The surface at stake here is a mostly β-strand face of the lectin from *Agaricus bisporus*, the common button mushroom. It mixes apolar patches with polar and charged side chains, and the binder, a nanobody, covers it with its second and third CDR loops and part of its framework.

Target sequence, *Agaricus bisporus* lectin: MTYTISIRVYQTTPKGFFRPVERTNWKYANGGTWDEVRGEYVLTMGGSGTSGSLRFVSSDTDESFVATFGVHNYKRWCDIVTNLTNEQTALVINQEYYGVPIRDQARENQLTSYNVANAKGRRFAIEYTVTEGDNLKANLIIG

Starting nanobody, the initial baseline: QVQLQESGGGLVQPGGSLRLSCAASGTISSLDNMGWYRQAPGKERELVASIILGDNTHYAESVEGRFTISRDNVKNTLYLQMNSLKPEDTAMYYCRDLFTNSWGQGTQVTVSS

This is the structural model for those sequences.
């Protein structure tokens, strides 16, 4: 069973502009591929048990984050990791969801929404707008 | 901190209309990233409608074309206009700032003949 997650990114530019610099997917199980279709990122997965991550950077404010979207035990999940070190790429973070306890827990939580602030007080949110079925939809909001 | 107070719920017949209000107070200066959620008995809260970045609206498929989210920044109030109400719209309705986990106490909508 194939799953898709269609993600629309919302942000303003007055206080820094975040652009995507990396996208990756879990390399095992049902895999995944990213496409861009009409202003949306579309993650296609061969089944449950996989995920994909996007890393965004705002160079003029020196801010970055990784947003991750996936399906675990037939339910969507999501997470946001902020305050990245130079070594915390989307590839590194995505793999941690399958072996690092705190990241495993985020995957196990199967959240339909998540929000977090970074060290500079900027807020980030994910909100799924379609939470069930095999054609999922979410908004990624950069405050 | 932000305080949200929902109002405008009630009992209505199928096909009827209600307008819900969410009065915002505290440190919120605009209603740029807001949502309406609902929770029916025995079910999880679900997103009904949202405004993102002040003017991008989204609706759950079950309410598209029937519900309209809007805001009045002068009154610091978020609205949900609900038309063509159905029994399955029966739920407690909540407003929320999408960047926080703070919720109001909700307002009950009951659609019943």
């Amino acid at each position: 069973m194939t799953y898709t997650i269609s993600i629309r990114v919302y942000q303003t530019t007055p206080k820094g502009f975040f652009r995507p610099v990396e996208r990756t997917n879990w390399k095992y199980a049902n895999g995944g591929t990213w496409d861009e279709v009409r202003g949306e990122y579309v993650l296609t997965m061969g089944g449950s048990g996989t995920s994909g991550s996007l890393r965004f950077v705002s160079s003029d404010t020196d801010e970055s984050f990784v947003a991750t979207f996936g399906v675990h035990n037939y339910k969507r999940w999501c997470d946001i990791v902020t305050n990245l070190t130079n070594e915390q790429t989307a590839l590194v973070i995505n793999q941690e969801y399958y072996g690092v306890p705190i990241r495993d827990q985020a995957r196990e939580n199967q959240l339909t929404s998540y929000n977090v602030a970074n060290a500079k007080g900027r807020r980030f949110a994910i909100e799924y707008t379609v939470t069930e079925g095999d054609n999922l939809k979410a908004n990624l909001i950069i405050g | 901190q932000v305080q949200l107070q929902e109002s405008g719920g009630g009992l209505v017949q199928p096909g009827g209309s209600l307008r819900l209000s969410c009065a915002a107070s505290g440190t919120i200066s605009s209603l740029d990233n807001m949502g309406w959620y609902r929770q029916a008995p025995g079910k999880e809260r679900e997103l009904v409608a949202s405004i993102i970045l002040g003017d991008n609206t989204h609706y759950a498929e079950s309410v598209e074309g029937r519900f309209t989210i809007s805001r009045d920044n002068v009154k610091n109030t978020l609205y949900l206009q609900m038309n063509s109400l159905k029994p399955e719209d029966t739920a407690m309705y909540y407003c929320r700032d999408l960047f926080t986990n703070s919720w109001g106490q909700g307002t009950q909508v009951t659609v019943s003949s």

Numbering runs sequentially along each chain. Every structure and every verdict on binding below comes from computation, not from an experiment.

In the starting model, binder F99 covers target R123, F124, A125, I141 and G143, and its backbone hydrogen-bonds to R123. Binder N101 hydrogen-bonds to N115. From CDR2, I52, L53 and N56 lie against target Y10, I52 also reaches N139 and I141, L53 reaches T12, and H58 meets N139. Framework L47 rests on E127 and T129.

## N33R and T100Y

N33, in CDR1, only grazes target I141, and T100, in CDR3, only grazes N115. The changes put a long, charged arginine at 33 and an aromatic tyrosine at 100.

For the binder carrying N33R and T100Y, association with the target is predicted to be strongly disfavored relative to the baseline, which stays as it was. The model gives no reliable placement for either new side chain. The added bulk, and the charge near I141, may be hard to accommodate, but the pair cannot be separated.

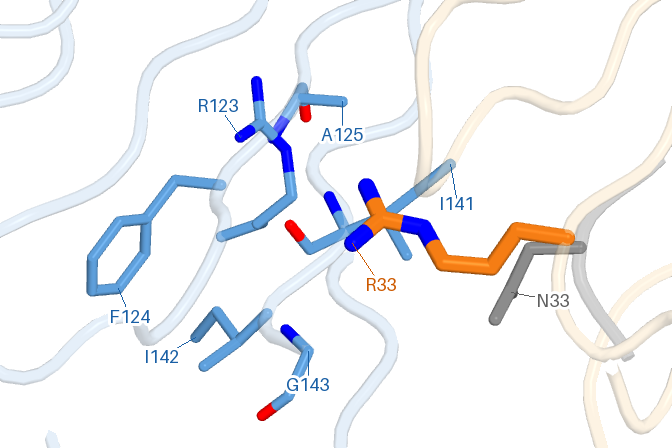
N33R laid onto the earlier design's pose, near target R123 to A125 and I141 to G143; the old side chain is gray, the new one orange and the target blue. In every panel, a dashed line is a polar contact in that particular model; the text counts only contacts that most of the models share.

## L53T and N56E

Both positions are in CDR2. L53 lies against target Y10 and T12, and N56 against Y10. Threonine shortens the first side chain and makes it more polar; glutamate gives the second a negative charge.

For variant L53T, N56E, predicted target affinity is lower than the baseline's, and the baseline is kept. T53 still meets T12 but loses Y10, while E56 keeps its contact with Y10. The smaller apolar surface at 53 is a plausible cause, though E56 may contribute.

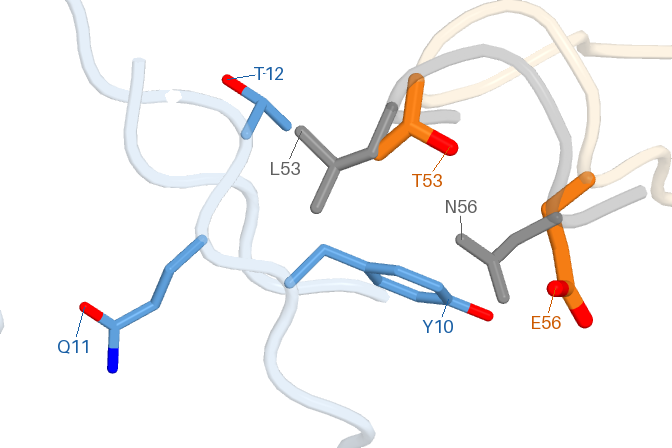
L53T and N56E beside target Y10, Q11 and T12.

## L98P and F99E

These neighbors sit in CDR3. L98 makes slight contact with target N115, A125 and I141, while F99 makes the broad contact described above. Proline replaces the first and a negatively charged glutamate the second.

L98P and F99E on the binder: binding far down versus the baseline, by prediction, so neither is carried forward. Neither new residue is placed with confidence. A charge is probably a poor substitute for an apolar ring against F124, A125 and I141, but proline's effect is not isolated.

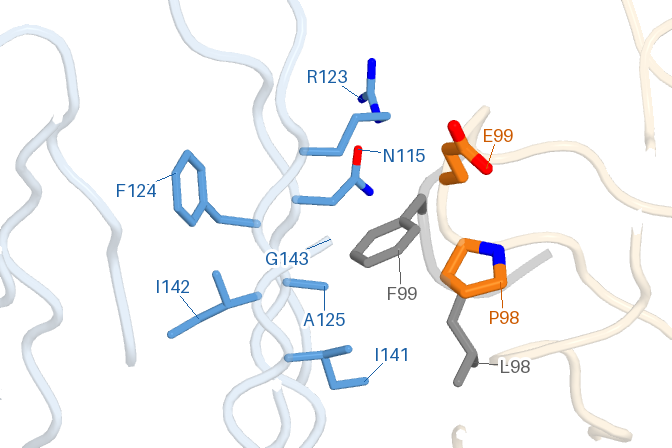
L98P and F99E laid onto the earlier design's pose, near target N115, R123 to A125 and I141 to G143.

## H58D and F99L

H58, in CDR2, touches target N139; F99 is again the broad CDR3 contact. Aspartate brings a shorter, acidic side chain to 58, and leucine keeps 99 apolar but removes the ring.

Predicted affinity for the H58D, F99L variant goes up, and both changes enter the baseline. D58 hydrogen-bonds to N139 and meets T129. L99 gives up F124 and A125 but keeps R123, I141 and G143, and its backbone now bonds to both N115 and R123. L98 also gains a backbone bond to N115 and contact with I141, and N101 packs against N115. The extra hydrogen bonds may outweigh the lost ring contacts, with credit shared between the changes.

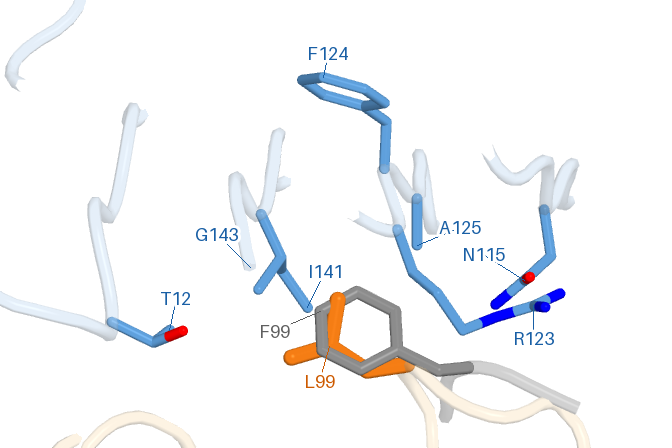
F99L among target T12, N115, R123, F124, A125, I141 and G143.

## I28D and L98I

I28, in CDR1, has no steady contact with the target. L98 lies against target I141, and its backbone bonds to N115. Aspartate makes position 28 acidic, while isoleucine merely reshapes an apolar side chain at 98.

For the binder carrying I28D and L98I, association with the target is predicted to be favored over the baseline, so both changes are kept. Yet D28 still touches nothing steadily, I98 keeps the N115 backbone bond but not the I141 packing, and I52 loses N139. The contacts do not explain the gain.

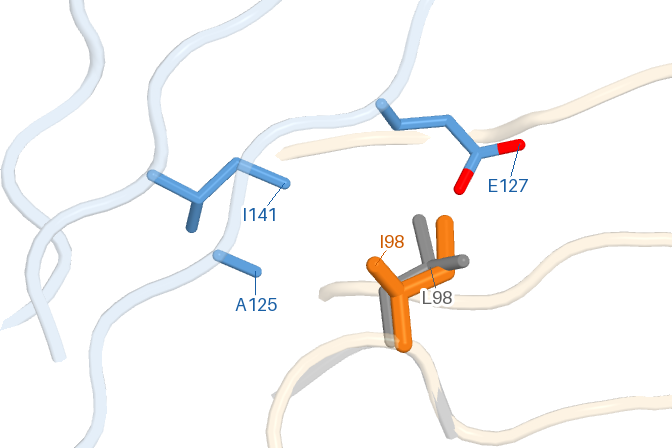
L98I near target A125, E127 and I141.

## I52V and I98E

In CDR2, I52 lies against target Y10 and I141. In CDR3, the backbone of I98 bonds to N115. Valine trims the first side chain slightly; glutamate puts a negative charge at the second.

For variant I52V, I98E, predicted target affinity is far lower than the baseline's, and the baseline is unchanged. Neither new residue has a dependable modeled position. Lost apolar surface at 52, the new charge at 98, or both could be responsible.

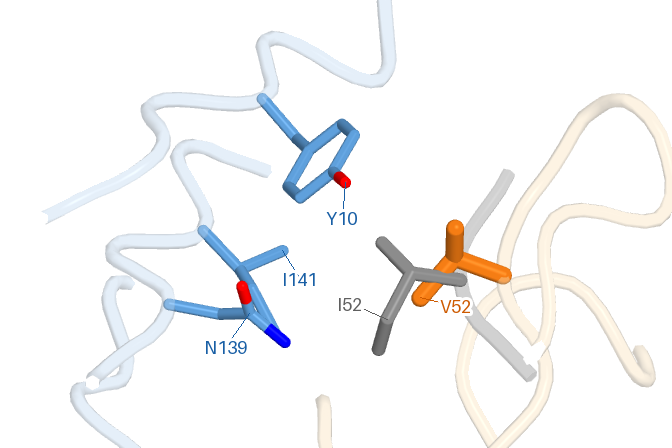
I52V laid onto the earlier design's pose, near target Y10, N139 and I141.

## N56D and L99D

N56 touches target Y10. L99 covers R123, F124, I141 and G143, with backbone bonds to N115 and R123. Each change installs a short, negatively charged aspartate.

N56D and L99D on the binder: binding far down versus the baseline, by prediction, and both are dropped. No trustworthy contacts emerge for either aspartate. At 99, an acid gives up apolar cover over F124 and I141, a likely cost even with R123 nearby, though N56D is not tested alone.

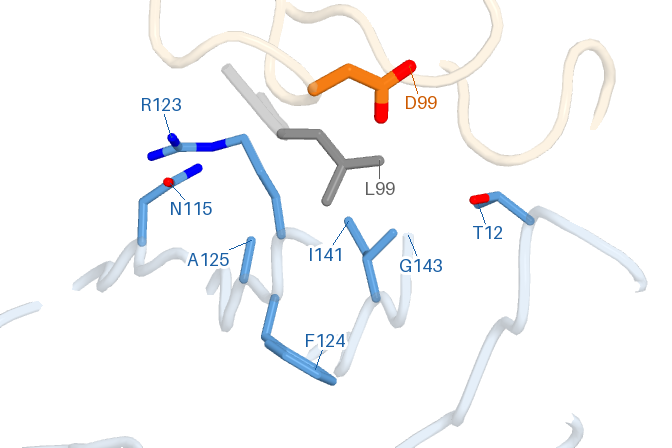
L99D laid onto the earlier design's pose, near target T12, N115, R123 to A125, I141 and G143.

## D55I and D58Y

D55, in CDR2, has no steady target contact. D58 hydrogen-bonds to N139 and rests on T129. Isoleucine makes 55 apolar, and tyrosine makes 58 large and aromatic.

Predicted affinity for the D55I, D58Y variant goes down sharply, so the baseline keeps both aspartates. I55 remains out of contact. Y58, however, hydrogen-bonds to Y10 and N139 and packs against Y10, T129 and N139. These richer contacts do not account for the poor outcome.

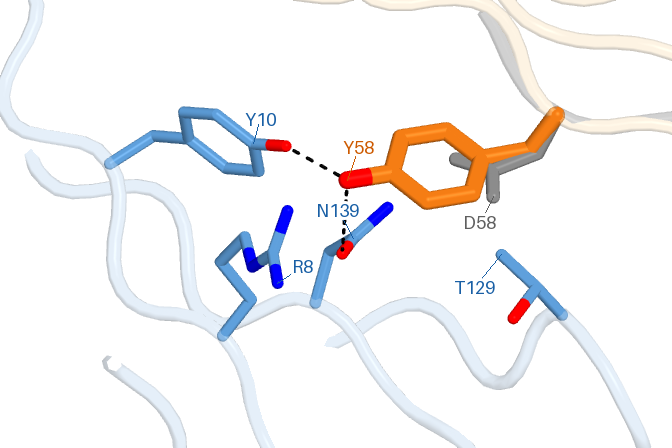
D58Y beside target R8, Y10, T129 and N139.

## D58T and L99V

D58 again offers its bond to N139 and contact with T129, and L99 its broad CDR3 contact. Threonine removes the charge at 58; valine shortens the apolar side chain at 99.

For the binder carrying D58T and L99V, association with the target is predicted to be strongly disfavored relative to the baseline, which stands. T58 keeps T129 but loses the N139 bond. V99 is left touching only T12, without either backbone bond. That broad loss of contact probably matters, but the shares of the two changes are unknown.

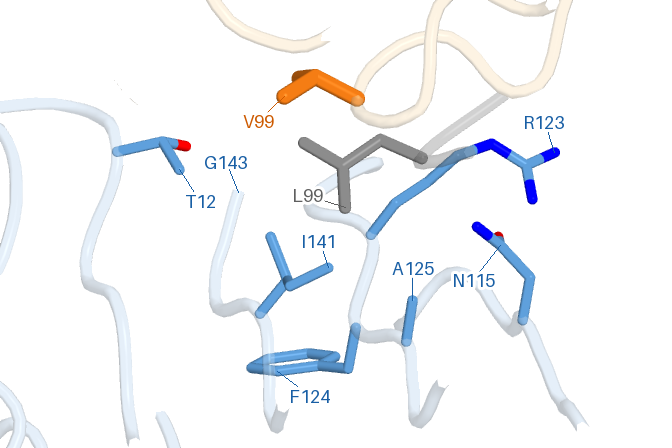
L99V among target T12, N115, R123 to A125, I141 and G143.

## D58Y and T100W

Tyrosine returns at 58, replacing the aspartate that bonds to N139 and meets T129, this time alongside a change at T100, which only brushes target N115 and R123. Tryptophan gives position 100 a large aromatic surface.

For variant D58Y, T100W, predicted target affinity is lower than the baseline's, and neither change is retained. Y58 again bonds to Y10 and N139 and packs against both and T129, while W100 now packs against R123. More contact does not translate into a better prediction, and the model does not show why.

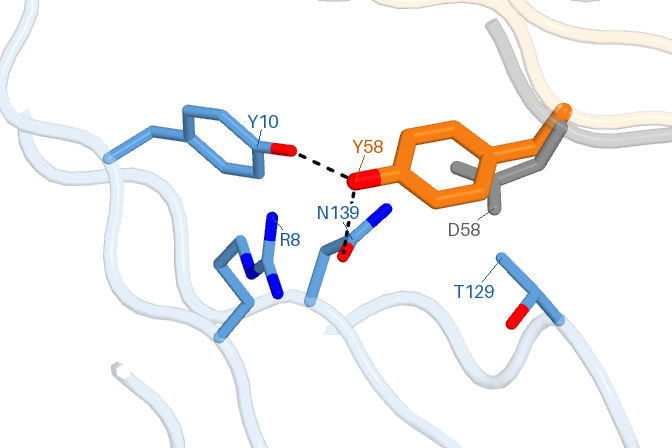
D58Y beside target R8, Y10, T129 and N139.

## L53Y and N56F

L53 lies against target Y10 and T12, and N56 against Y10. Both changes introduce aromatic rings.

L53Y and N56F on the binder: predicted binding about flat versus the baseline, which is left alone. Y53 reaches Y10, Q11, T12 and I141, and its side chain hydrogen-bonds to the backbone of I142. F56 still packs against Y10. Elsewhere, L99 loses its backbone bond to R123, which may offset the gains.

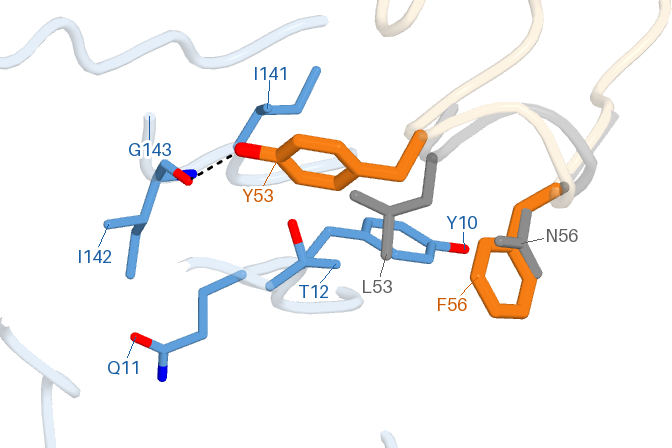
L53Y and N56F near target Y10, Q11, T12 and I141 to G143.

## L53M and R96W

L53 again covers target Y10 and T12. R96, in CDR3, forms a salt bridge with E127. Methionine is a flexible apolar replacement at 53; tryptophan removes the positive charge at 96.

Predicted affinity for the L53M, R96W variant goes down, and the baseline holds. M53 adds Q11 to its contacts, and W96 shifts to N115. S50 gains a bond to E127 and I52 regains N139, but Y37 loses E127 and L99 loses both backbone bonds. With the arginine gone, D58 also sits near the like-charged E127. Losing the charge pairing is a plausible cause, though L53M is not isolated.

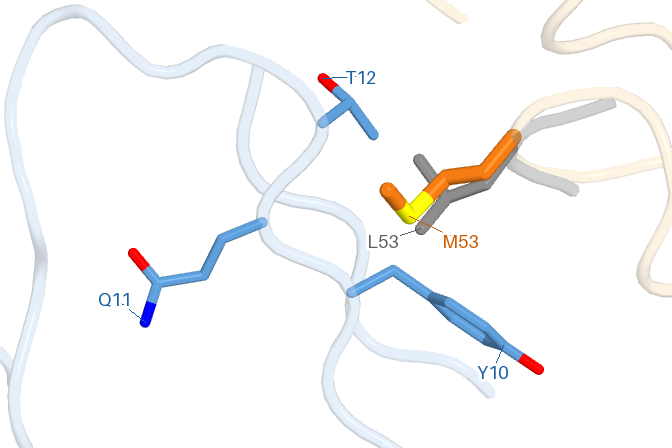
L53M beside target Y10, Q11 and T12.

## N33T and T100L

N33 grazes target T12 and I141; T100 grazes N115 and R123. Threonine replaces an amide with a small side chain carrying a methyl group, and leucine makes 100 apolar.

For the binder carrying N33T and T100L, association with the target is predicted to be favored over the baseline, so both changes are adopted. T33 now packs against I141, L100 just brushes R123, and I52 regains N139. Threonine's methyl may suit I141 better than the amide did, though L100 shares any credit.

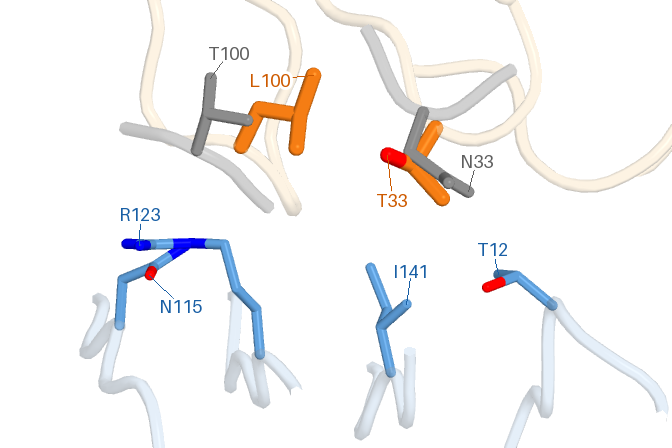
N33T and T100L near target T12, N115, R123 and I141.

## D32Y and L99Y

D32, in CDR1, makes only slight contact with target T12. L99 covers R123, F124, I141 and G143 and holds its two backbone bonds. Tyrosine goes in at both positions.

For variant D32Y, L99Y, predicted target affinity is far lower than the baseline's, and the baseline persists. Neither tyrosine settles into a reliable pose. The combined bulk may be difficult to fit, but the model cannot assign blame.

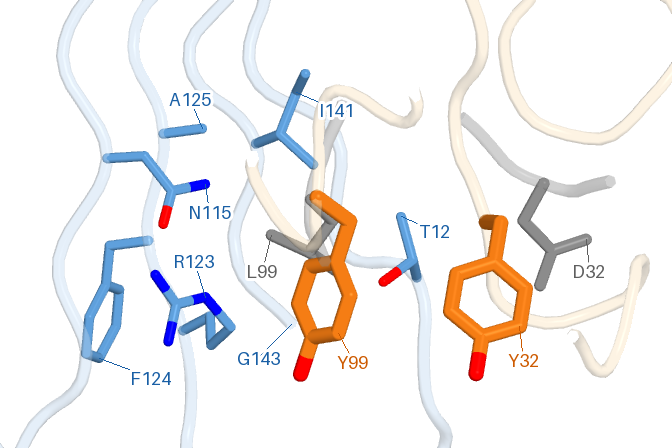
D32Y and L99Y near target T12, N115, R123 to A125, I141 and G143.

## L99V and N101G

L99 makes the same broad contact, and N101 packs against target N115. Valine shortens the first side chain; glycine removes the second altogether.

L99V and N101G on the binder: binding far down versus the baseline, by prediction, so both original residues stay. V99 keeps R123 and I141 but loses F124, G143 and the backbone bond to N115. G101 scarcely meets N115, and I98 loses its backbone bond there too. Less side-chain surface and a weaker hold on N115 fit the result, without separating the changes.

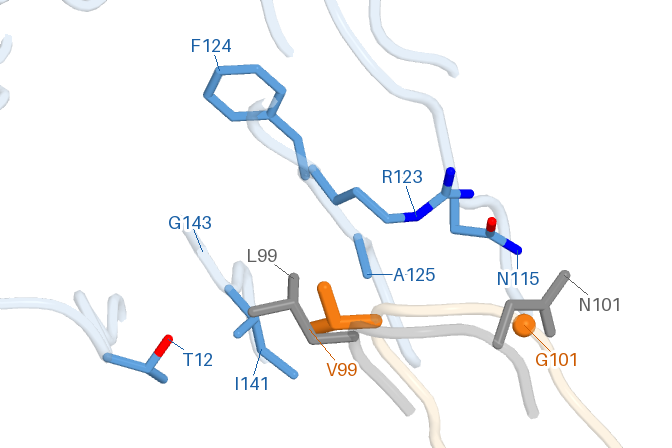
L99V and N101G near target T12, N115, R123 to A125, I141 and G143.

## The design that emerges

The overall best is the baseline set by N33T and T100L, which also carries I28D, H58D, L98I and F99L. Its predicted binding is far better than the starting nanobody's, and its modeled interface is confident.

Final nanobody: QVQLQESGGGLVQPGGSLRLSCAASGTDSSLDTMGWYRQAPGKERELVASIILGDNTDYAESVEGRFTISRDNVKNTLYLQMNSLKPEDTAMYYCRDILLNSWGQGTQVTVSS

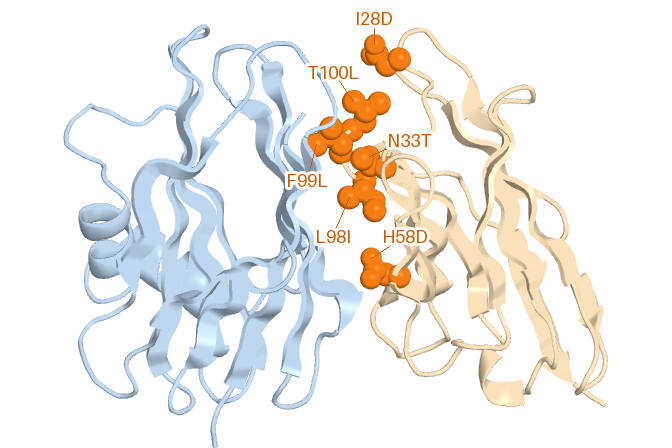
The whole final complex, with the target pale blue, the binder pale orange and the side chains that differ from the start shown as orange spheres.

## What this surface asks of a binder

The predictions favor a medium-sized apolar residue at binder position 99, where leucine covers target R123, F124, I141 and G143 while its backbone bonds to N115 and R123. Acids, valine and tyrosine all accompany large predicted losses there, always alongside another change. Next door, isoleucine at 98 is favored over glutamate, with the same caveat, and N101 is worth keeping against N115.

In CDR2, the predictions favor apolar residues at 52 and 53 facing Y10, with I52 also reaching N139 and I141. At 53, tyrosine looks tolerable, while threonine and methionine appear only in weaker pairs. Aspartate suits 58, where it bonds to N139; tyrosine there makes more contacts yet fares worse in both pairings, a warning against judging by contact alone.

Target E127 calls for a positive partner, supplied by R96, with Y37 adding a hydrogen bond. Near I141, a small threonine at 33 is favored over a bulky, charged arginine. Above all, the predictions advise against placing acids over the apolar patch around F124 and I141, or giving up the backbone bonds to N115 and R123.